Researcher: The target is the BED-type domain-containing protein from Sulfodiicoccus acidiphilus: MGSGIETMVEKLVVPTVKVACGFKVEDNELIALVGFAMAPTSREVLTKVSFWLFKINGSVLKCGICDRGPLTRKGLFLHLTRVHREEVKALVRDELTRELKKVAHAGKADLL

The starting antibody Fv, numbered sequentially along each chain, is: VH: EVQLVQSGAEVKKPGESLKISCKASGYTFTDYSIGWVRQMPGKGLEWMGIIPLKLSIIRYSPSFQGQVTISADKSISTAYLQWSSLKASDTAMYYCARSELSGTDFEYWGQGTLVTVSS VL: DIQMTQSPSSLSASVGDRVTITCQASQDIGKFLNWYQQKPGKAPKLLIYDASYLDTGVPSRFSGSGSGTDFTLTISSLQPEDIATYYCQQFLTPDKLTFGQGTKVEIK

Co-folded model of the target and the binder:
């Protein structure tokens, strides 16, 4: 099965939203999703992108994209995955592309 | 040949409004982010905020939230920084800079716009 | 907010000297740190991104290291064109970017 960057982007949307909402994504879960070789790169993507997806004003959790809130952690998860899926994908795509340029394998055809 | 060209120096009085511009060329404007950085005379760099052009997000430094407006006109590849009422303490050099859409490593910078606010 | 403290605030060194500038974060920022060079009268220039990666066209005498709270910019052999103020910048979150106060480097 040929995998492009877009397939990886799709796989990383839900984990990224999980991290943004304060839910843990364990390393073995990430390895199962993207493979051992891509797991470290994917972790960087999740971490950096997640900070765009939420705000905390005092103790109040809000959507980082549209400022909707207050939200619970689960409320934010549903909101991001249902309302902002395309924005999350755009951020994940951009950060994944940037991280792959840092990795010596950025030009390898097998992944990209 | 990525270029960010900023509008010219401004001399203003307190209470006046101002909108300065940063025109981008040599790349696809909406694939990147534009950030704004202040440098007060003889001082260091202060990040003001960022606009990822593909998205409807603007993020401000807490120090500048509510003090300035960041915006863009995608049809002319131009970002803006705007005050509704200038103060003498707004006297500074203002830079725009480009980063990757989700990144904040500013590889390309405008030449700066000097804003002087005095009575 | 995350405070970035640079040391020293200024230094003078001779051409050919090894120069070390440090940057300390008030909390763990991983490797989310960049270094910029600003020559007098000019806009800043990105030198190093993500703690250790040189930007395109940056001379190999520049290097960066560190993670967590302690970061170092090293100039292995100072050149006259390296007269500038150097800034670290953390970017852990997009609404809390901060620069260090700067380190001015001069030639003796």
């Amino acid at each position: 099965m040929g995998s492009g960057i877009e397939t990886m982007v799709e796989k990383l949307v839900v984990p990224t939203v999980k991290v943004a909402c304060g839910f843990k994504v364990e390393d073995n879960e990430l390895i199962a999703l993207v493979g051992f070789a891509m797991a470290p790169t994917s972790r960087e993507v999740l971490t950096k992108v997640s900070f765009w997806l939420f705000k905390i004003n005092g103790s109040v959790l809000k959507c980082g994209i549209c400022d909707r809130g207050p939200l619970t952690r689960k409320g934010l998860f549903l909101h991001l995955t249902r309302v902002h899926r395309e924005e999350v994908k755009a951020l994940v795509r951009d950060e994944l592309t940037r991280e792959l340029k840092k990795v010596a394998h950025a030009g390898k055809a097998d992944l990209l | 040949e990525v270029q960010l060209v900023q509008s010219g120096a401004e001399v203003k009085k307190p209470g006046e409004s101002l909108k300065i511009s940063c025109k981008a060329s040599g790349y696809t404007f909406t694939d990147y982010s534009i950030g704004w950085v202040r440098q007060m005379p003889g001082k260091g760099l202060e990040w003001m905020g960022i606009i990822p052009l593909k998205l409807s997000i603007i993020r401000y430094s807490p120090s500048f939230q509510g003090q300035v407006t960041i915006s863009a006109d995608k049809s002319i590849s131009t970002a803006y920084l705007q005050w509704s009422s200038l103060k003498a303490s707004d006297t500074a050099m203002y830079y725009c800079a480009r980063s990757e859409l989700s990144g904040t490593d500013f590889e390309y910078w405008g030449q700066g716009t000097l804003v002087t606010v005095s009575s | 907010d995350i405070q970035m403290t640079q040391s020293p605030s200024s230094l003078s060194a001779s051409v050919g000297d090894r120069v070390t500038i440090t940057c300390q974060a008030s909390q763990d920022i991983g490797k989310f740190l960049n270094w910029y060079q600003q020559k007098p009268g000019k806009a800043p220039k990105l030198l190093i991104y993500d703690a250790s990666y040189l930007d395109t066209g940056v001379p190999s005498r520049f290097s960066g290291s560190g993670s967590g709270t302690d970061f170092t910019l090293t100039i292995s052999s100072l050149q006259p064109e390296d007269i500038a103020t150097y800034y670290c910048q953390q970017f852990l979150t997009p609404d809390k970017l901060t620069f260090g106060q700067g380190t001015k480097v001069e030639i003796k």

Modeller: All structures and binding outcomes here are computed predictions, not measurements.

Researcher: What is the net effect of VH S56G with VL F32V and Y53F?

Modeller: No net effect is predicted, so we keep the starting design. VH position 56 hardly reaches the target with either residue. The smaller valine in CDR-L1 loses most of the contact with target K48, while VL F53 stays against target K102 and adds H105. These effects may cancel.

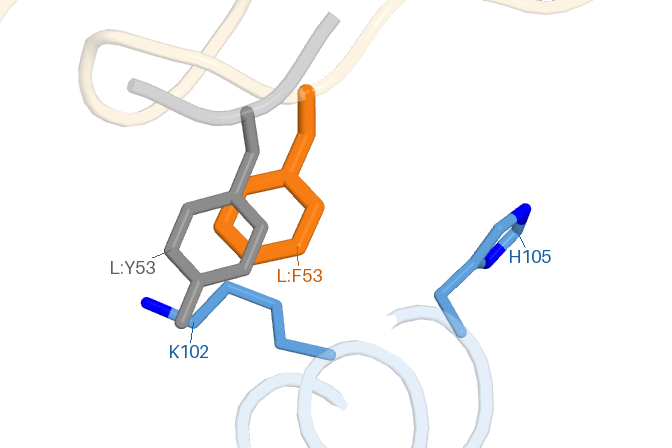
VL Y53F beside target K102 and H105, with the old side chain gray, the new one orange and target residues blue. The close-ups each come from a single predicted structure, whose polar contacts are dashed; the description keeps to bonds found in a majority of the models.

Researcher: How would a mutant with VH R59H and E100K fare?

Modeller: Likely on par, so neither is kept. In CDR-H2, histidine still touches target W52 but lacks arginine's hydrogen bonds to the target backbone. In CDR-H3, lysine trades a salt bridge with target K101 for a like-charge pairing. A new backbone hydrogen bond between VH I57 and target I65 may compensate.

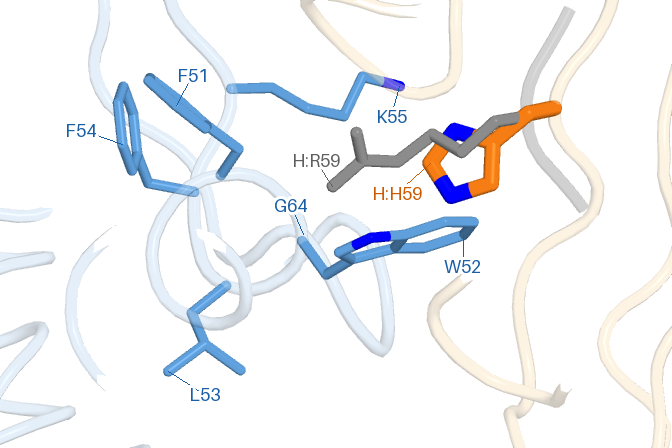
VH R59H with target F51, W52, K55 and G64.

Researcher: What happens if we go with VH I58K and VL T93Q?

Modeller: Predicted binding improves, making this the best design so far. VH position 58 has no lasting target contact before or after, and VL position 93 lies against target F51 either way, so the contacts don't explain the gain.

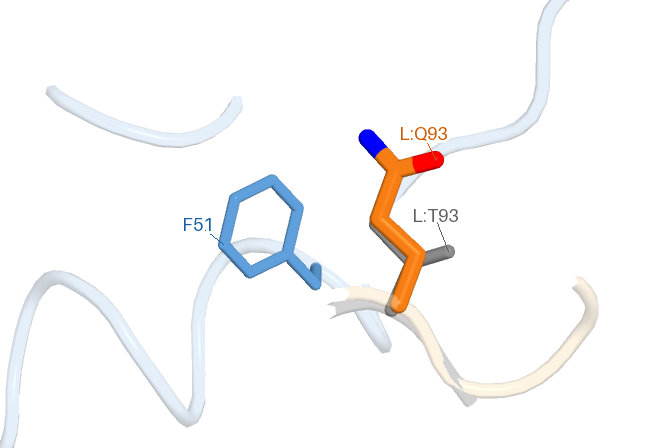
VL T93Q beside target F51.

Researcher: Is binding preserved, improved or reduced following VL F91H?

Modeller: Improved, in the prediction, and we carry it forward. Phenylalanine in CDR-L3 simply rests against target K48, whereas histidine hydrogen-bonds to it through both backbone and side chain. A ring that can accept a hydrogen bond probably suits that lysine better.

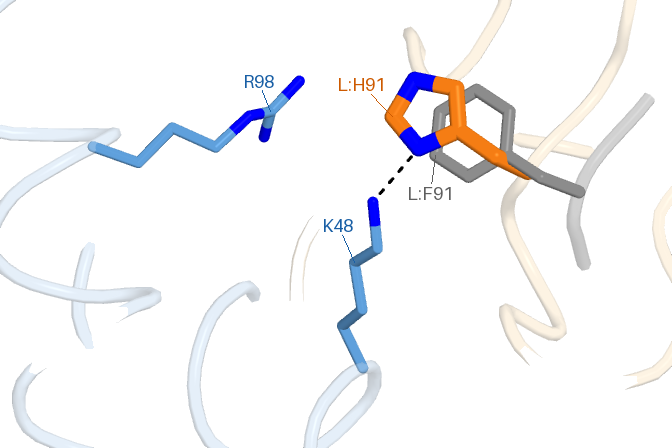
VL F91H with target K48 and R98.

Researcher: Does VH T104V with VL L92G and P94Y cost us anything?

Modeller: Yes, a great deal of predicted binding. VH T104 and VL L92 give up only faint contacts. VL P94, however, nestles against target K48, F51 and W52, while tyrosine only grazes F51, and VL H91 loses its side-chain bond to K48. The bulky ring or flexible glycine may unsettle CDR-L3.

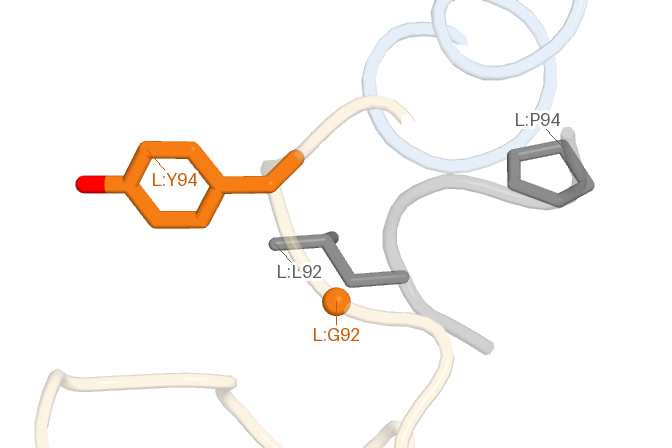
VL P94Y and L92G, with the old binder laid onto the new pose.

Researcher: Describe the change in affinity from VH E100K and S102W.

Modeller: Predicted affinity falls sharply. Serine in CDR-H3 hydrogen-bonds to target D94 and E95; tryptophan leans on W52 and L91 but loses those bonds. The lysine touches target D94. Since E100K also appears in an earlier, neutral mutant, the tryptophan is the likelier cause, though it isn't isolated.

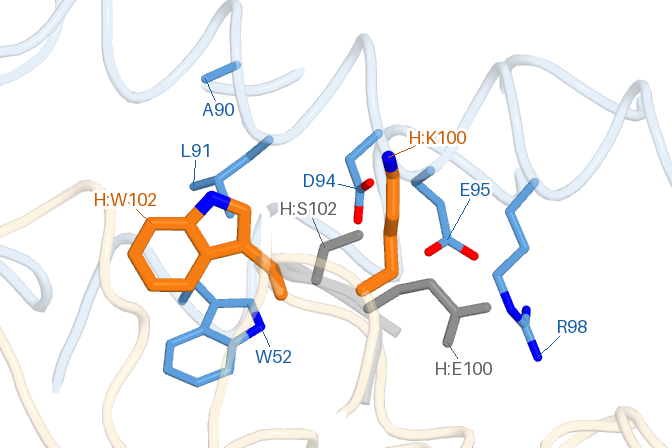
VH S102W and E100K with target W52, L91, D94 and E95.

Researcher: What is the net effect of VH P52L and L55F with VL P94Q?

Modeller: A predicted gain, and all three join the best design so far. VH L52 keeps proline's contact with target W52, and VH F55 lies against E87 and A90 rather than E87 and L91. VL Q94 stays against target K48 and W52, and its amide adds a hydrogen bond to the K48 backbone that proline cannot donate. That may help, but the credit can't be divided.

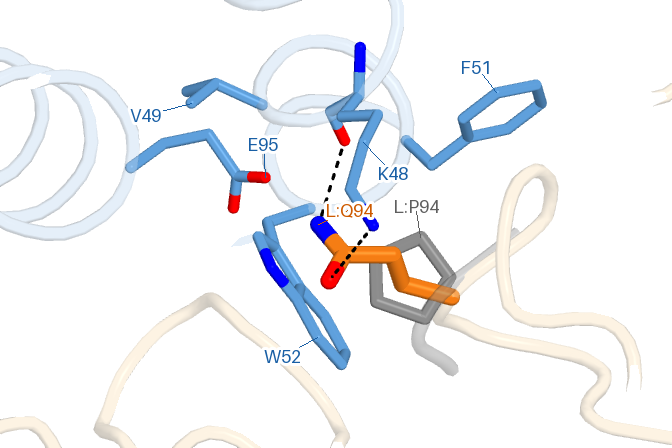
VL P94Q with target K48, F51 and W52.

Researcher: Were the binder to carry VH D105Y and VL F32R, how would it fare?

Modeller: Likely worse than the best design so far. Tyrosine removes the CDR-H3 salt bridge to target R98. Arginine gains one to target E44 but gives up phenylalanine's contact with K48. The new charge pair apparently doesn't repay the losses.

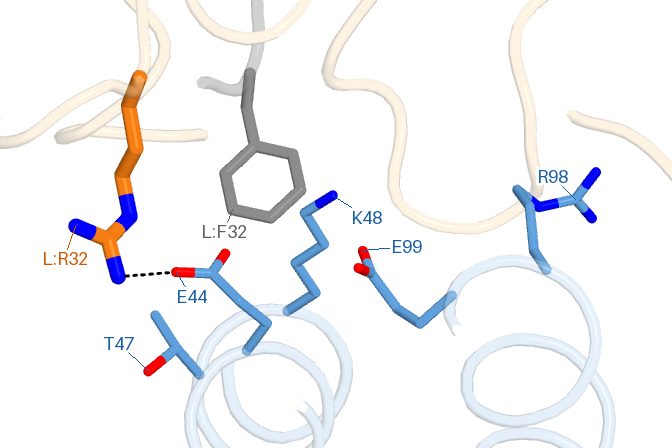
VL F32R with target E44 and K48.

Researcher: What happens with VH L101R and VL Y49F?

Modeller: Predicted binding is roughly unchanged, so neither is kept. Arginine retains leucine's contact with target D94 but leaves L91, which VH F55 picks up. In the VL framework, phenylalanine sits closer against target K102 than tyrosine does. The contacts seem merely redistributed.

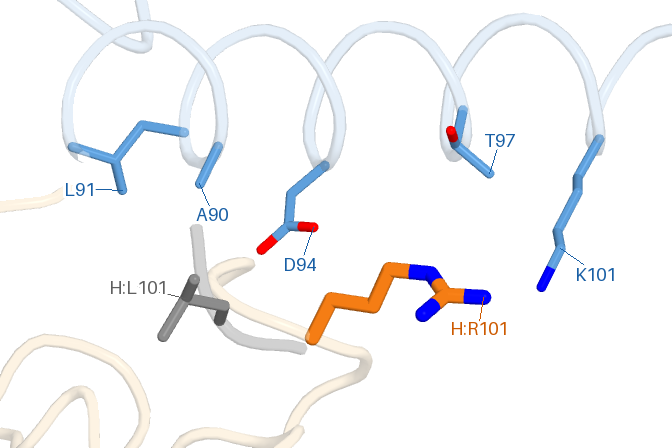
VH L101R with target L91 and D94.

Researcher: Is binding preserved, improved or reduced by VH L52Y with VL Y53E and H91D?

Modeller: Greatly reduced, by prediction. VH Y52 keeps target W52 and reaches L91 and D94, but VH S102 loses hydrogen bonds to W52 and D94. VL E53 drops the ring's contact with target K102, and VL D91 swaps the K48 hydrogen bonds for a salt bridge to R98. Adding acids near basic residues seems insufficient when existing contacts go.

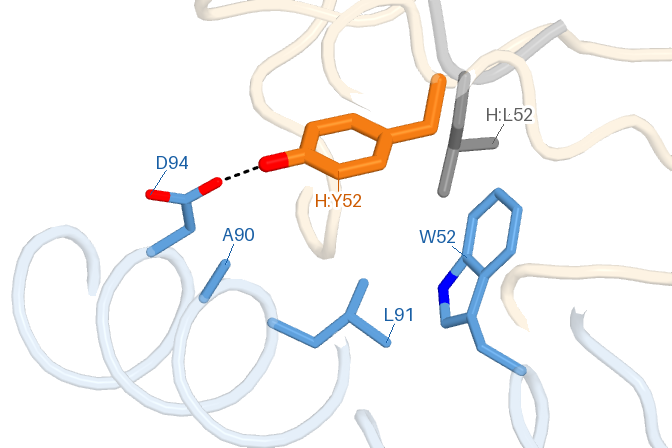
VH L52Y with target W52, L91 and D94.

Researcher: Does VH F55Y with VL Y49V and D50L cost us anything?

Modeller: Yes, predicted binding drops steeply, and the complex has no reliable arrangement, so the new contacts can't be read. Beforehand, VH F55 touches target E87 and A90, VL Y49 skims R98 and K102, and VL D50 in CDR-L2 forms salt bridges with those two. Leucine cannot, which is a plausible cause.

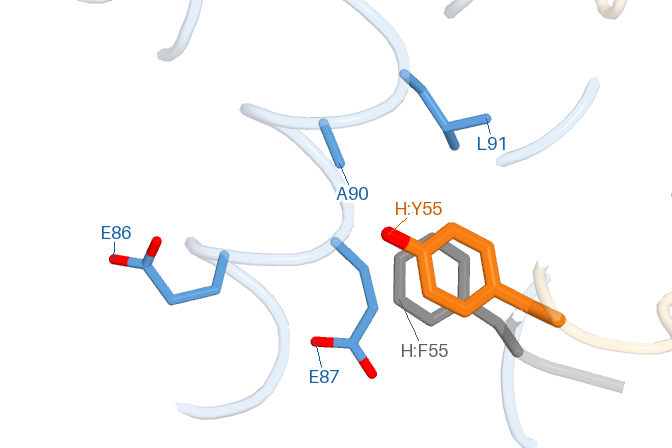
VH F55Y with target E87, A90 and L91.

Researcher: Describe the change in affinity from VH S102D with VL Y49R and L92M.

Modeller: Predicted affinity falls a long way, and the binder shifts on the target. Serine's hydrogen bonds to target W52, D94 and E95 give way to an aspartate that pairs with K48 but sits near E95, which probably repels it. Both VL positions lose their already light contacts.

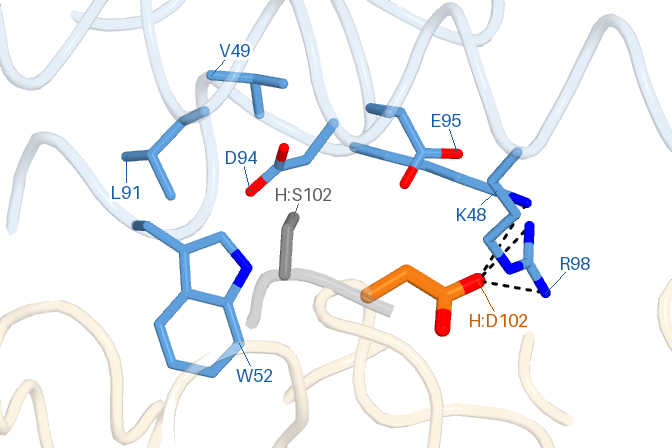
VH S102D with target K48, W52, D94 and E95.

Researcher: What is the net effect of VH L52Y, L101N and G103R?

Modeller: A net loss is predicted. Tyrosine leaves target W52 for L91 and D94, and asparagine loses leucine's contact with L91. Arginine replaces glycine's backbone hydrogen bond to target D94 with a salt bridge to E95, but brings positive charge near K48, R98 and K102, which may outweigh it.

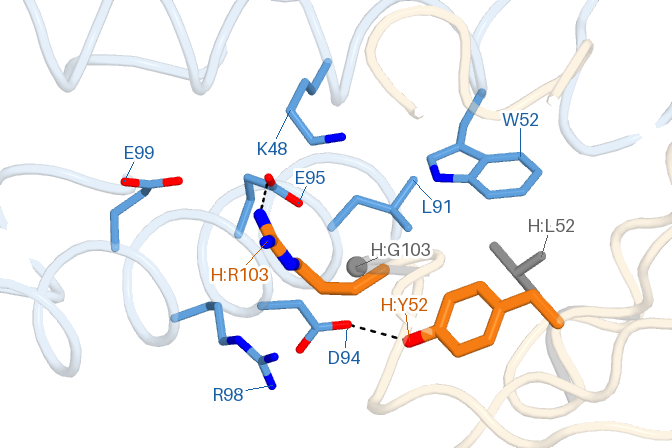
VH G103R and L52Y with target K48, W52, D94, E95 and R98.

Researcher: How would a mutant with VH F55P fare?

Modeller: Likely on par, so phenylalanine stays. Proline touches target E87 and L91 instead of E87 and A90, and some CDR-H3 hydrogen bonds rearrange. This position appears not to need an aromatic ring.

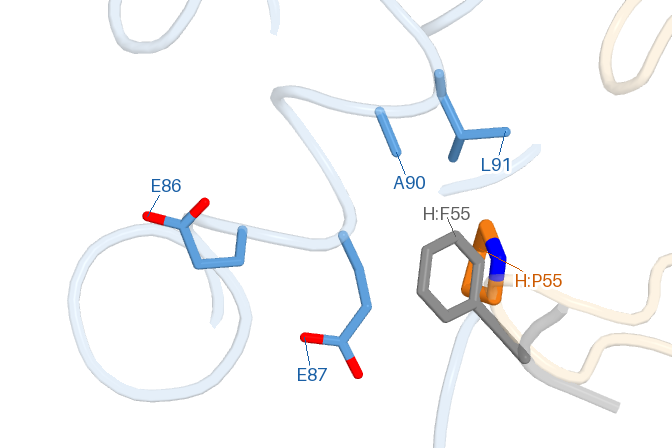
VH F55P with target E87, A90 and L91.

Researcher: What happens if we go with VH L52Y alone?

Modeller: Predicted binding gets weaker. Tyrosine gains a hydrogen bond to target D94 and contact with L91, but loses leucine's contact with W52. VH L101 also leaves target L91, and VH S102 loses its bond to W52. The larger ring may crowd CDR-H3, which could contribute in the earlier L52Y mutants too.

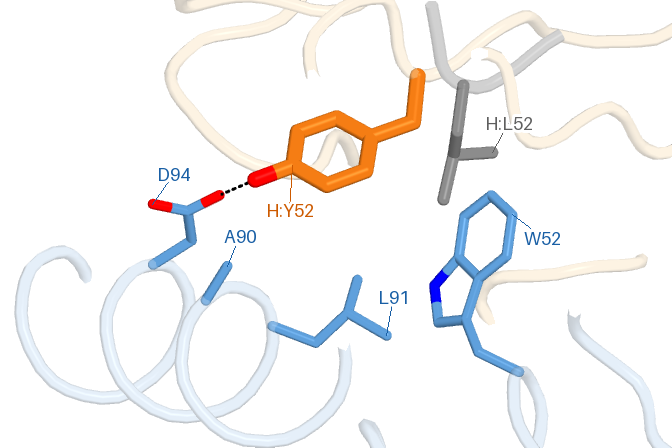
VH L52Y with target W52, L91 and D94.

Researcher: Is binding preserved, improved or reduced following VH D105H with VL K31G and D50T?

Modeller: Heavily reduced in the model, with a shifted pose. VH D105 loses its salt bridge to target R98, VL K31 those to E44 and E99, and VL D50 those to R98 and K102. Among the replacements, only threonine even brushes the target. Stripping away this charge network probably explains the fall.

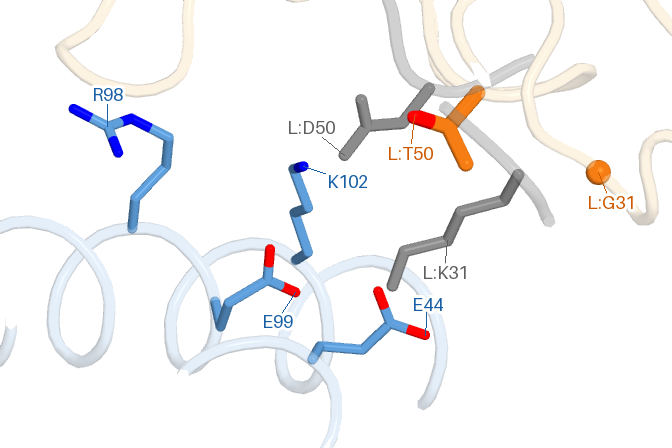
VL D50T and K31G with target E44, R98, E99 and K102.

Researcher: Which design is best overall?

Modeller: The one carrying VH P52L, L55F and I58K with VL F91H, T93Q and P94Q. It is predicted to bind far better than the start, with a confidently modelled interface: VH: EVQLVQSGAEVKKPGESLKISCKASGYTFTDYSIGWVRQMPGKGLEWMGIILLKFSIKRYSPSFQGQVTISADKSISTAYLQWSSLKASDTAMYYCARSELSGTDFEYWGQGTLVTVSS VL: DIQMTQSPSSLSASVGDRVTITCQASQDIGKFLNWYQQKPGKAPKLLIYDASYLDTGVPSRFSGSGSGTDFTLTISSLQPEDIATYYCQQHLQQDKLTFGQGTKVEIK

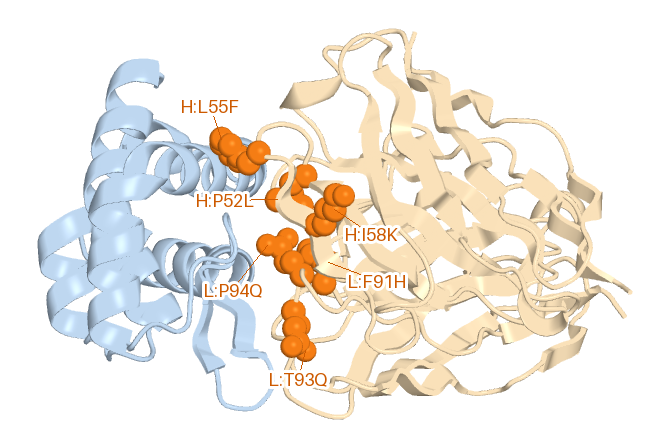
The final complex, with the target pale blue, the binder pale orange and side chains that differ from the start as orange spheres.

Researcher: What does this target want from a binder?

Modeller: The predictions favor compact nonpolar side chains around target W52, as at VH I50 and L52, and small residues at VH S102 and G103, hydrogen-bonding to the helix bearing D94 and E95. For target K48 they favor neutral hydrogen-bonding partners, VL H91 being the clearest case and VL Q94 a likely one. They also favor keeping the acids VH D105 and VL D50 opposite target R98 and K102, and VL K31 opposite E44 and E99. VH positions 55, 59 and 101 look more tolerant.

They disfavor tyrosine at VH 52. With less certainty, because those changes come in groups, they disfavor bulk or charge at VH 102 and 103, tyrosine at VL 94, and removing the salt bridges to target R98.